Fitting a minibinder to a DsbA family protein

A protein surface poses a chemical problem for any partner. Covering its nonpolar groups is rewarding, but stripping water from its charged and polar groups is costly unless they find new partners. Here the surface belongs to a DsbA family protein from Streptomyces nitrosporeus, and the binder is a helical protein of 82 residues.

Target sequence: MSDSTSAAPVVLDAWFDLECPDCHQALTDVHALRARYGDRLEIRLRHFPLEKHKHAYAAAQAAEEAVAQGLGWPYAEAVLARTAGLARGGEPVLLEVARRLGLDAEEFDTALIDGRHLLIVDADQAEGKAIGVTGTPTYVIGDQRLDGGKSQEGLRARIEEIADRLLADRD

Starting binder: MSEHKLERAIENIFEVLAEVYPEEELEEVFRRLEEELLRNPRMRRQLREIYPDMSDEEIERRFREIYRLTMGNFLENLRRRR

The two are predicted to dock like this:
């Protein structure tokens, strides 16, 4: 009946800007962590749109609409693969990704206009600032904040070390 | 939505993710997506519309069958184009 997976997962908060090329680079680590830990590690997308990225706020809101429609991470991943296109093309790129994923693009357009997800994005950004996030990607796991904005070398190994310790301590 | 349209929707998602990840990672990416889709209440509602006379367990079994066949064909076609 119960097994080793009955405990709540370890949470990894991934503070991302969806117009950030370094966050696109980070997807390799996100994928590897998912493969290694499965359901024992919950990787959460936390929004930290940087002011220098003109379309990052809109991309964060679009990702929340994709969450509401059930494809949050696939949407965010597809947007991250197109950061240069997003920078040049803006919101039309966000709608194109939604259409390609079979999401309700009319609802995306409405959501971006009416601002229904702004409070979630603003709350994430405020929390990120309060805990010392200054760039993206930044990871938080347990009480550790890990900055990937300058270099991501060795970062996955540090996350794995912390995750393994936390999973062992939780029973 | 019909079963044929479900297959097309799955293929479209696979095409998008194939642009994100290298080919050697795609099978694991797609297997994770399978579980995410089955946990999604909107997807489960759509599946009940496709299969109104099936139990939830029968629907899940049918979805996994279609999903895995579609994945296998997609990956095989991708490999053959190389």
């Amino acid at each position: 009946m119960s097994d080793s997976t009955s405990a709540a997962p370890v949470v990894l908060d991934a503070w991302f800007d969806l117009e950030c090329p370094d966050c696109h680079q980070a997807l390799t680590d996100v994928h590897a962590l998912r493969a290694r830990y499965g359901d024992r590690l919950e990787i959460r997308l936390r929004h930290f749109p940087l002011e220098k990225h003109k379309h990052a706020y809109a991309a964060a809101q679009a990702a929340e609409e994709a969450v509401a429609q059930g494809l949050g991470w696939p949407y965010a991943e597809a947007v991250l693969a197109r950061t240069a296109g997003l920078a040049r093309g803006g919101e039309p790129v966000l709608l194109e990704v939604a259409r390609r994923l079979g999401l309700d693009a009319e609802e995306f357009d409405t959501a971006l206009i009416d601002g229904r997800h702004l409070l979630i994005v603003d709350a994430d950004q405020a929390e990120g600032k309060a805990i010392g996030v200054t760039g993206t990607p930044t990871y938080v796991i347990g009480d550790q904040r890990l900055d990937g904005g300058k270099s991501q070398e060795g970062l996955r190994a540090r996350i794995e070390e912390i995750a393994d310790r936390l999973l062992a301590d939780r029973d | 939505m019909s079963e044929h349209k479900l297959e097309r929707a799955i293929e479209n998602i696979f095409e998008v993710l194939a642009e994100v990840y290298p080919e050697e990672e795609l099978e694991e990416v797609f297997r994770r997506l399978e579980e995410e889709l089955l946990r999604n209440p909107r997807m489960r509602r759509q599946l009940r519309e496709i299969y109104p006379d099936m139990s939830d367990e029968e629907i899940e079994r049918r979805f996994r069958e279609i999903y895995r066949l579609t994945m296998g064909n997609f990956l095989e076609n991708l490999r053959r184009r190389r």

Nothing here is measured; every structure and outcome is a prediction. Each round changes binder residues in the template, meaning the best design so far.

Round 1. Does the I13V variant still hold onto the target as well as the starting design?

Result: No, it is predicted to hold on less well. Valine shortens this helix 1 side chain by one carbon, but neither design can be placed reliably on the target, so contacts offer no explanation.

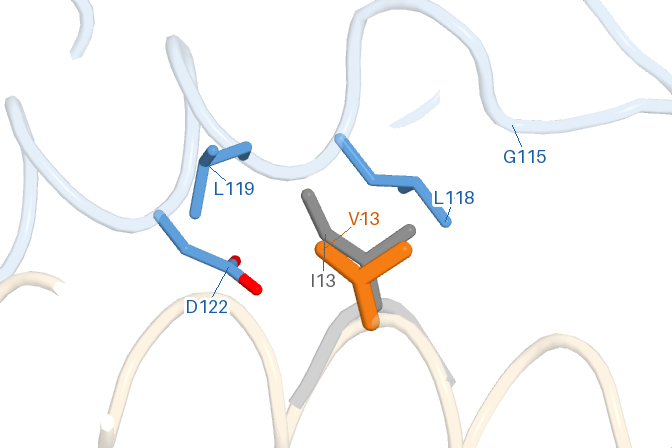
I13V near target L118, L119 and D122, with the old binder overlaid on the new pose (old side chain gray, new orange, target residues blue). Only one of the repeated predictions is pictured each time, with dashes for its possible hydrogen bonds; the text goes by what most predictions agree on, which may be fewer bonds.

Round 2. Would a variant with I13F, E19R, R32Q and E36W bind more weakly than the template, or more strongly?

Result: More weakly, the prediction suggests. Helices 1 and 2 each gain an aromatic ring and alter their charges, yet the binding position remains uncertain.

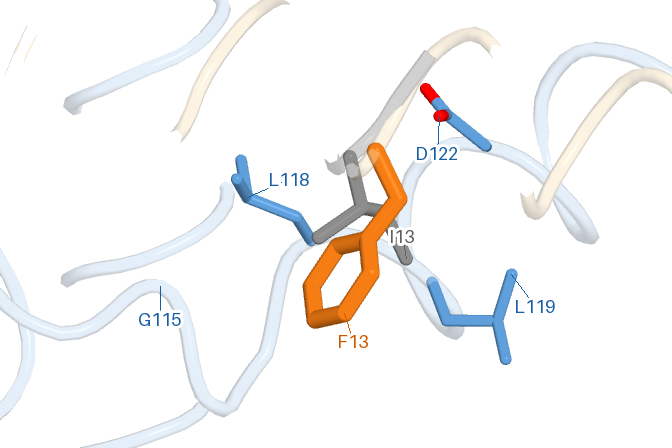
I13F near target L118, L119 and D122, with the old binder overlaid on the new pose.

Round 3. If we make N12T and Y21K, do we lose affinity?

Result: Yes, predicted affinity falls. Helix 1 trades an amide for a hydroxyl, and the following loop trades a ring for a positive charge. No dependable structure shows which matters.

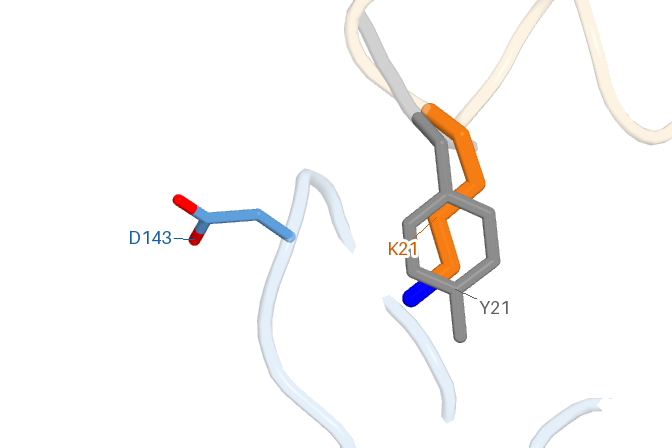
Y21K near target D143, with the old binder overlaid on the new pose.

Round 4. Do Y21F and E36D leave the target bound more firmly than the template does?

Result: No, less firmly, as modelled. The loop loses a hydroxyl and an acid in helix 2 shortens, again without trustworthy contacts to interpret. The starting design remains the template.

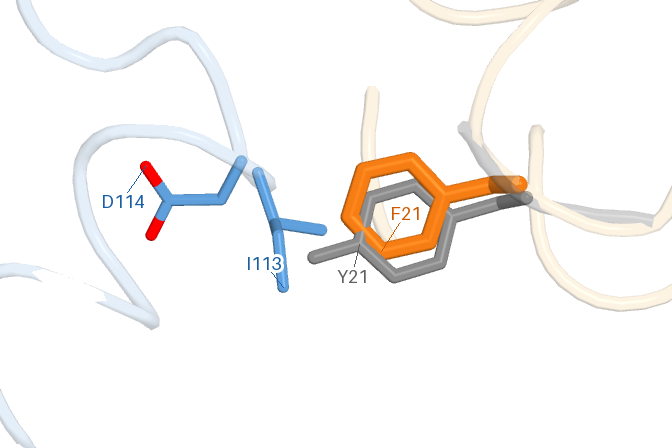
Y21F near target I113 and D114, with the old binder overlaid on the new pose.

Round 5. Does binding survive E7D, I13V, R42L and Y67H intact?

Result: Yes, and it is predicted to improve. The binder now takes a well-defined position. Its V13 nestles against target L71, P74 and L101, a nonpolar patch suited to a hydrocarbon side chain, while L42 in helix 3 rests on target Q69. Binder D7 in helix 1 and H67 in helix 4 make no lasting contact. Since I13V alone does worse in round 1, the gain appears to need at least one of its companions. All four are carried forward.

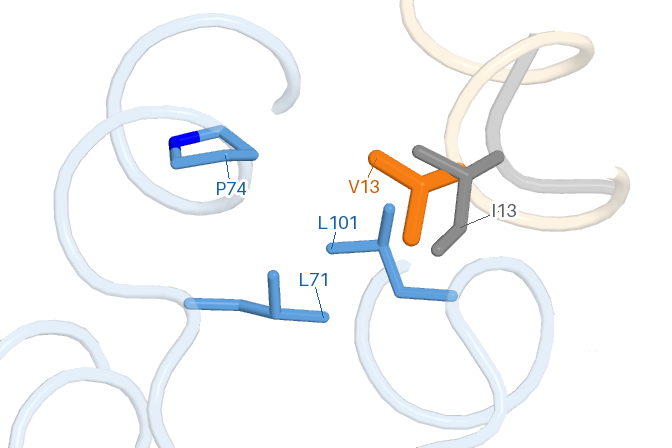
I13V beside target L71, P74 and L101.

Round 6. Does the variant with V13F and E19D still hold on as well as before?

Result: No, it is predicted to hold on far less well. In the template, V13 sits on the nonpolar patch and E19, also in helix 1, forms salt bridges with target R82 and R100. The variant has no reliable placement. Phenylalanine may crowd the patch, or the shorter aspartate may miss the arginines; this round cannot separate the two.

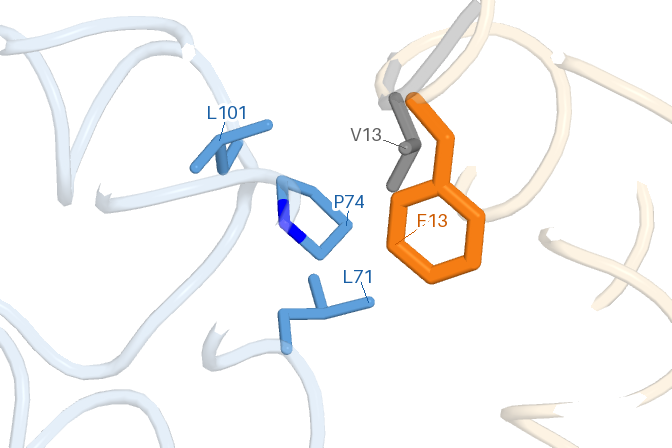
V13F superimposed on the earlier pose, beside target L71, P74 and L101.

Round 7. Would the R32K variant bind more weakly than the template, or more strongly?

Result: Much more weakly, by prediction. R32 in helix 2 lies against target R34 and G38 and pairs with target D39; with lysine, the binding position becomes uncertain. Both are positive, so arginine's reach and flat, hydrogen-bonding tip probably matter beyond its charge.

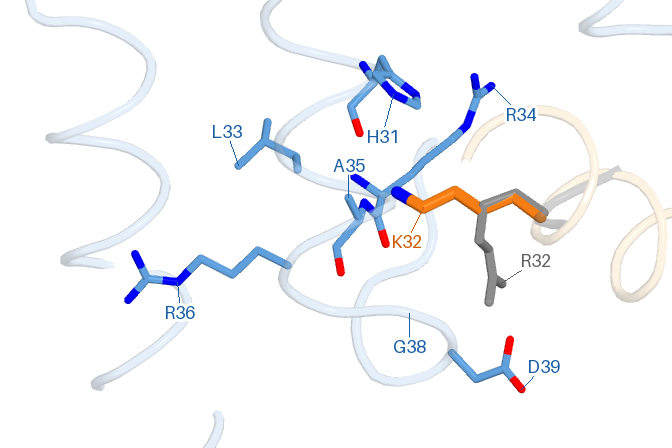
R32K superimposed on the earlier pose, near target R34, G38 and D39.

Round 8. If we make V16A, do we lose affinity?

Result: Yes, computed affinity falls sharply. V16 in helix 1 presses against target R100 and L101, whereas the alanine variant finds no convincing position. Removing two methyl groups plausibly leaves a gap in the nonpolar packing.

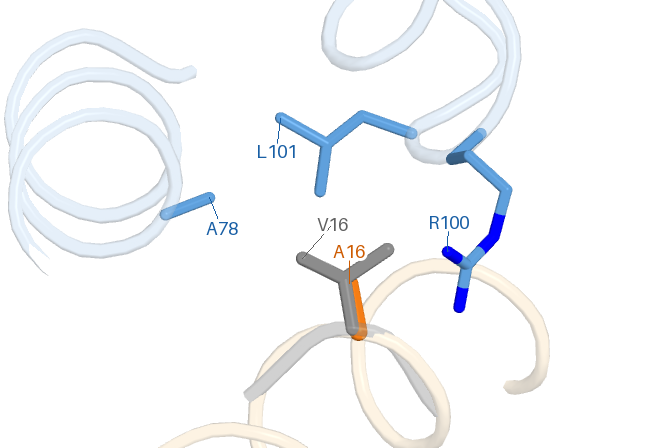
V16A superimposed on the earlier pose, near target A78, R100 and L101.

Round 9. Do A9S and G72R leave the target bound more firmly?

Result: Yes, more firmly in the model. Neither position 9 in helix 1 nor 72 in helix 4 touches the target consistently, before or after. Binder N12 does gain contact with target L101, so the effect may be indirect. Both changes join the template.

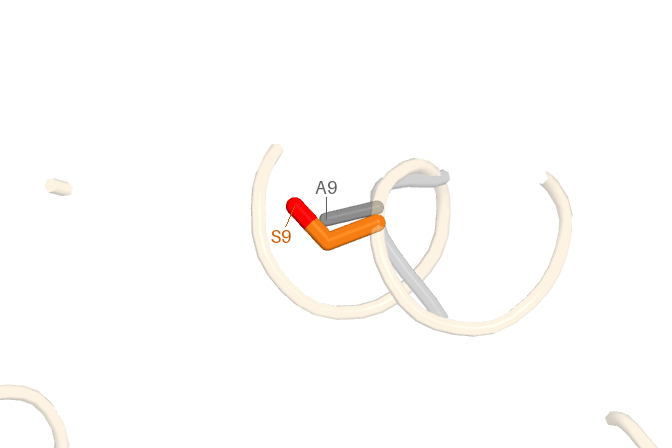
A9S, with no target residue near enough to draw.

Round 10. Does binding survive V29S intact?

Result: No, predicted binding weakens greatly. V29 in helix 2 leans on target H31, and with serine the binder can no longer be placed with confidence. A smaller, polar side chain probably covers the histidine poorly.

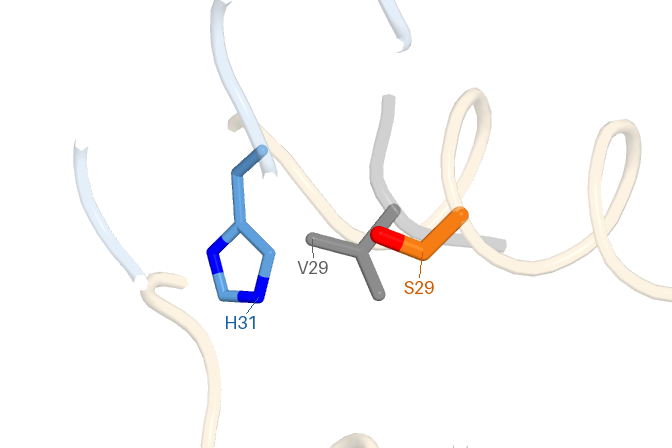
V29S with target H31.

Round 11. Does the M43Q variant still hold onto the target as well as before?

Result: Yes, and even better, according to the prediction. M43 in helix 3 has no lasting target contact, while Q43 hydrogen-bonds to the backbone of target G70. Glutamine's amide can donate a hydrogen bond, unlike methionine's side chain, which likely explains the gain. M43Q is carried forward.

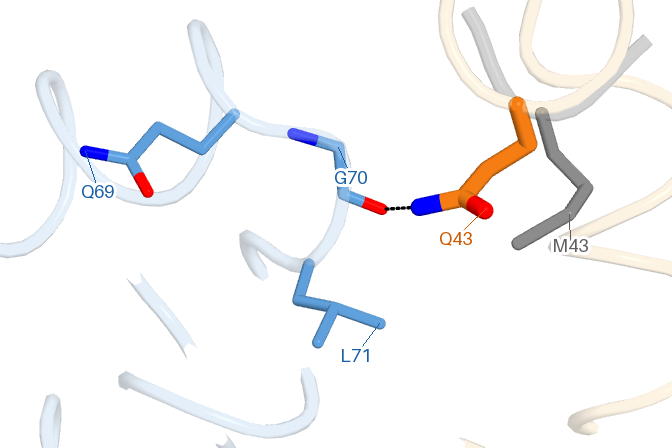
M43Q beside target Q69, G70 and L71.

Round 12. Would a variant with V13M and E28S bind more weakly than the template, or more strongly?

Result: Far more weakly, as computed. M13 keeps valine's contacts with target L71 and L101 but loses P74. In helix 2, E28 lies against target H31 and A35, whereas S28 only hydrogen-bonds to H31. Binder N40 gains contact with target G70, but the contacts won by N12 and Q43 disappear. The interface seems to shift, and either change could be responsible.

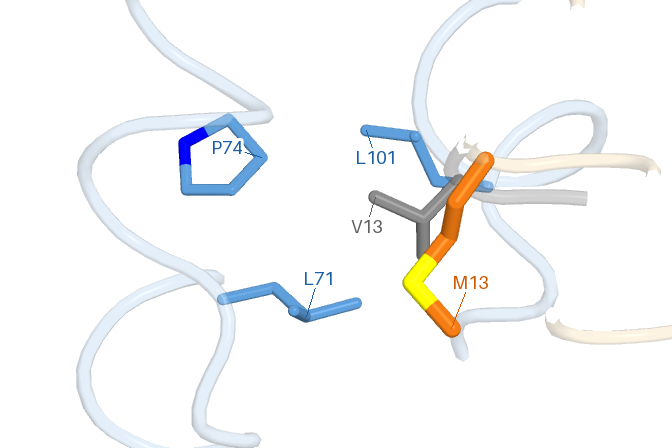
V13M beside target L71, P74 and L101.

Round 13. If we make N12F, V20F, V29P and E36L, do we lose affinity?

Result: Yes, predicted affinity drops steeply. In the template, N12 touches target L101, V20 in helix 1 touches target E77 and A81, V29 meets target H31, and E36 forms a salt bridge with target R34. The variant sits elsewhere: F12 meets target R116, L36 meets target L118, L119 and D122, P29 grazes target L119, and F20 has no regular partner. Added bulk may spoil the original fit, and proline may distort helix 2.

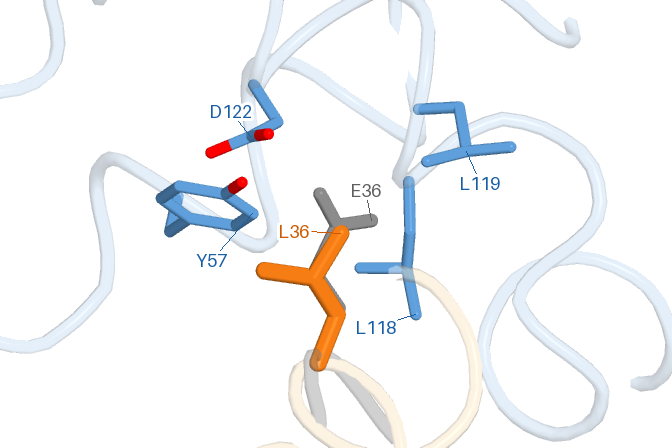
E36L near target L118, L119 and D122, with the old binder overlaid on the new pose.

Round 14. Does E36R leave the target bound more firmly than the template does?

Result: No, much less firmly, by prediction. E36 pairs with target R34, and the arginine variant has no dependable placement. Putting a larger, positive side chain opposite R34 probably causes repulsion or crowding.

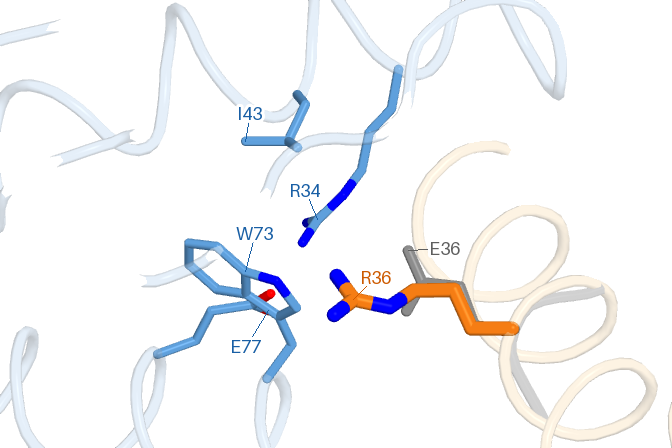
E36R superimposed on the earlier pose, near target R34, W73 and E77.

Round 15. Does binding survive N12V, E19Y, Y21R and Q46T intact?

Result: No, modelled binding weakens severely. In the template, N12 touches target L101, E19 pairs with target R82 and R100, and Y21 lies against target H31 and E77, hydrogen-bonding to the latter. Q46 in helix 3 has no lasting contact. The variant's position is unresolved. Losing the acid at 19 or the ring at 21 could explain this, but neither is tested alone.

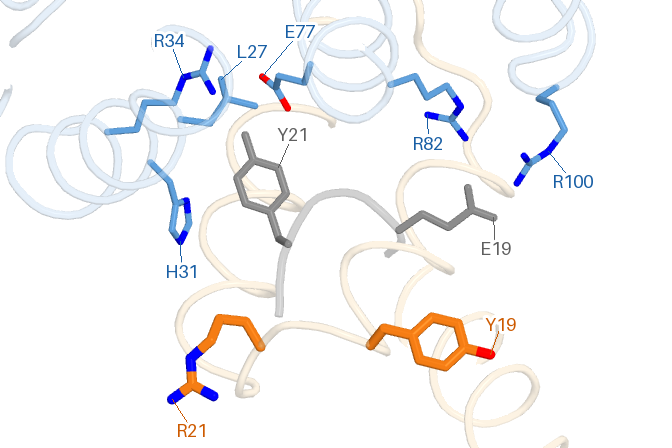
Y21R and E19Y superimposed on the earlier pose, near target H31, E77, R82 and R100.

Round 16. Does the variant with V13I, E19I, L33F and L37V still hold on as well as before?

Result: No, it is expected to hold on far less well. Besides the contacts of V13 and E19, the template has light ones from helix 2: L33 brushes target P74, and L37 brushes target G70 and L71. The variant cannot be placed reliably. Extra bulk near target P74 and the missing salt bridges are both plausible causes.

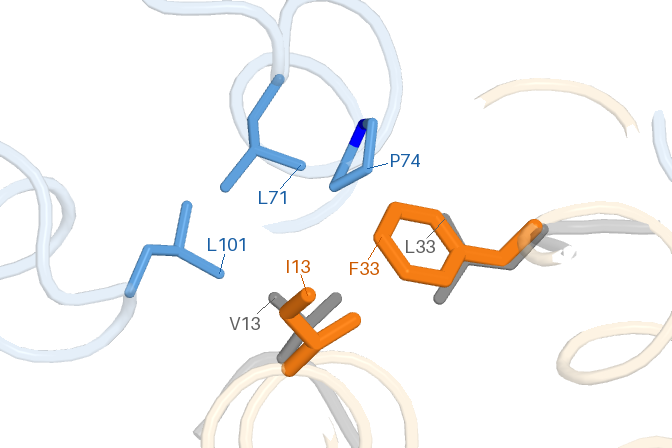
V13I and L33F superimposed on the earlier pose, beside target L71, P74 and L101.

Round 17. Would the E36D variant bind more weakly than the template, or more strongly?

Result: Probably neither; the predictions are roughly equal. The shorter D36 loses the salt bridge to target R34 and finds no steady replacement. That bridge therefore seems dispensable, suggesting that round 14 reflects the arrival of arginine more than the loss of glutamate. The template keeps E36.

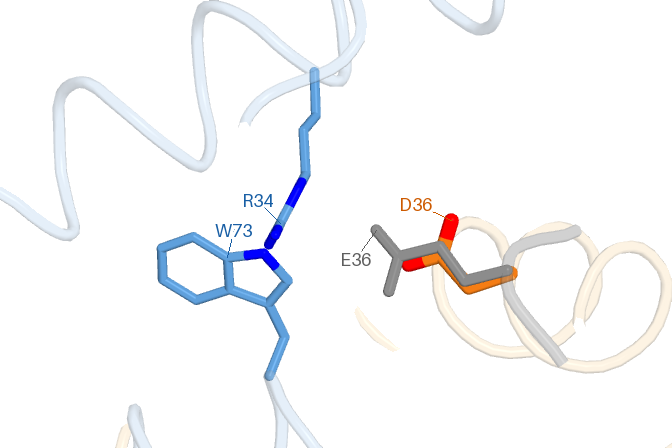
E36D near target R34 and W73.

The best design is the one from round 11, carrying E7D, A9S, I13V, R42L, M43Q, Y67H and G72R. It is predicted to bind far better than the start, with a confidently modelled interface.

Final binder: MSEHKLDRSIENVFEVLAEVYPEEELEEVFRRLEEELLRNPLQRRQLREIYPDMSDEEIERRFREIHRLTMRNFLENLRRRR

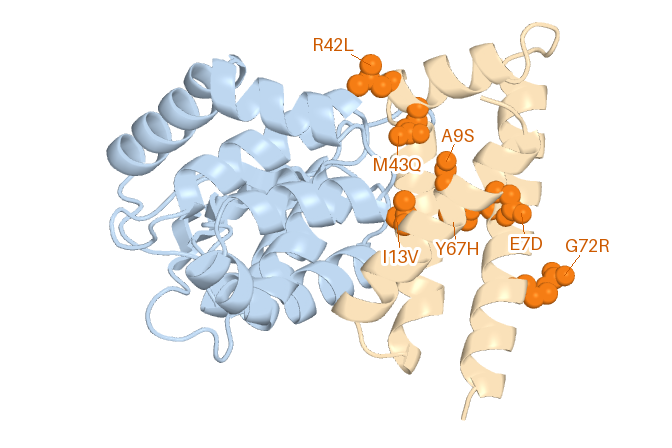
The final complex, with the target pale blue, the binder pale orange and side chains that differ from the start as orange spheres.

On binder helix 1, the predictions favor compact nonpolar side chains: V13 on target L71, P74 and L101, and V16 on target R100 and L101. L17 and V20 extend this face toward target E77 and A81, while acidic E19 meets target R82 and R100. In the loop and helix 2, they favor aromatic Y21 and nonpolar V29 against target H31, and arginine at 32. In the final model, R32 rests on target R34 and binder R39 pairs with target D39. Either acid serves at 36. Farther along, the amides of N40 and Q43 hydrogen-bond to the backbone of target G70, and L42 rests on target A68.

The predictions argue against alanine at 16, serine at 29, lysine at 32 and arginine at 36. They also disfavor enlarging V13 or replacing E19 or Y21, though that evidence comes only from combined changes.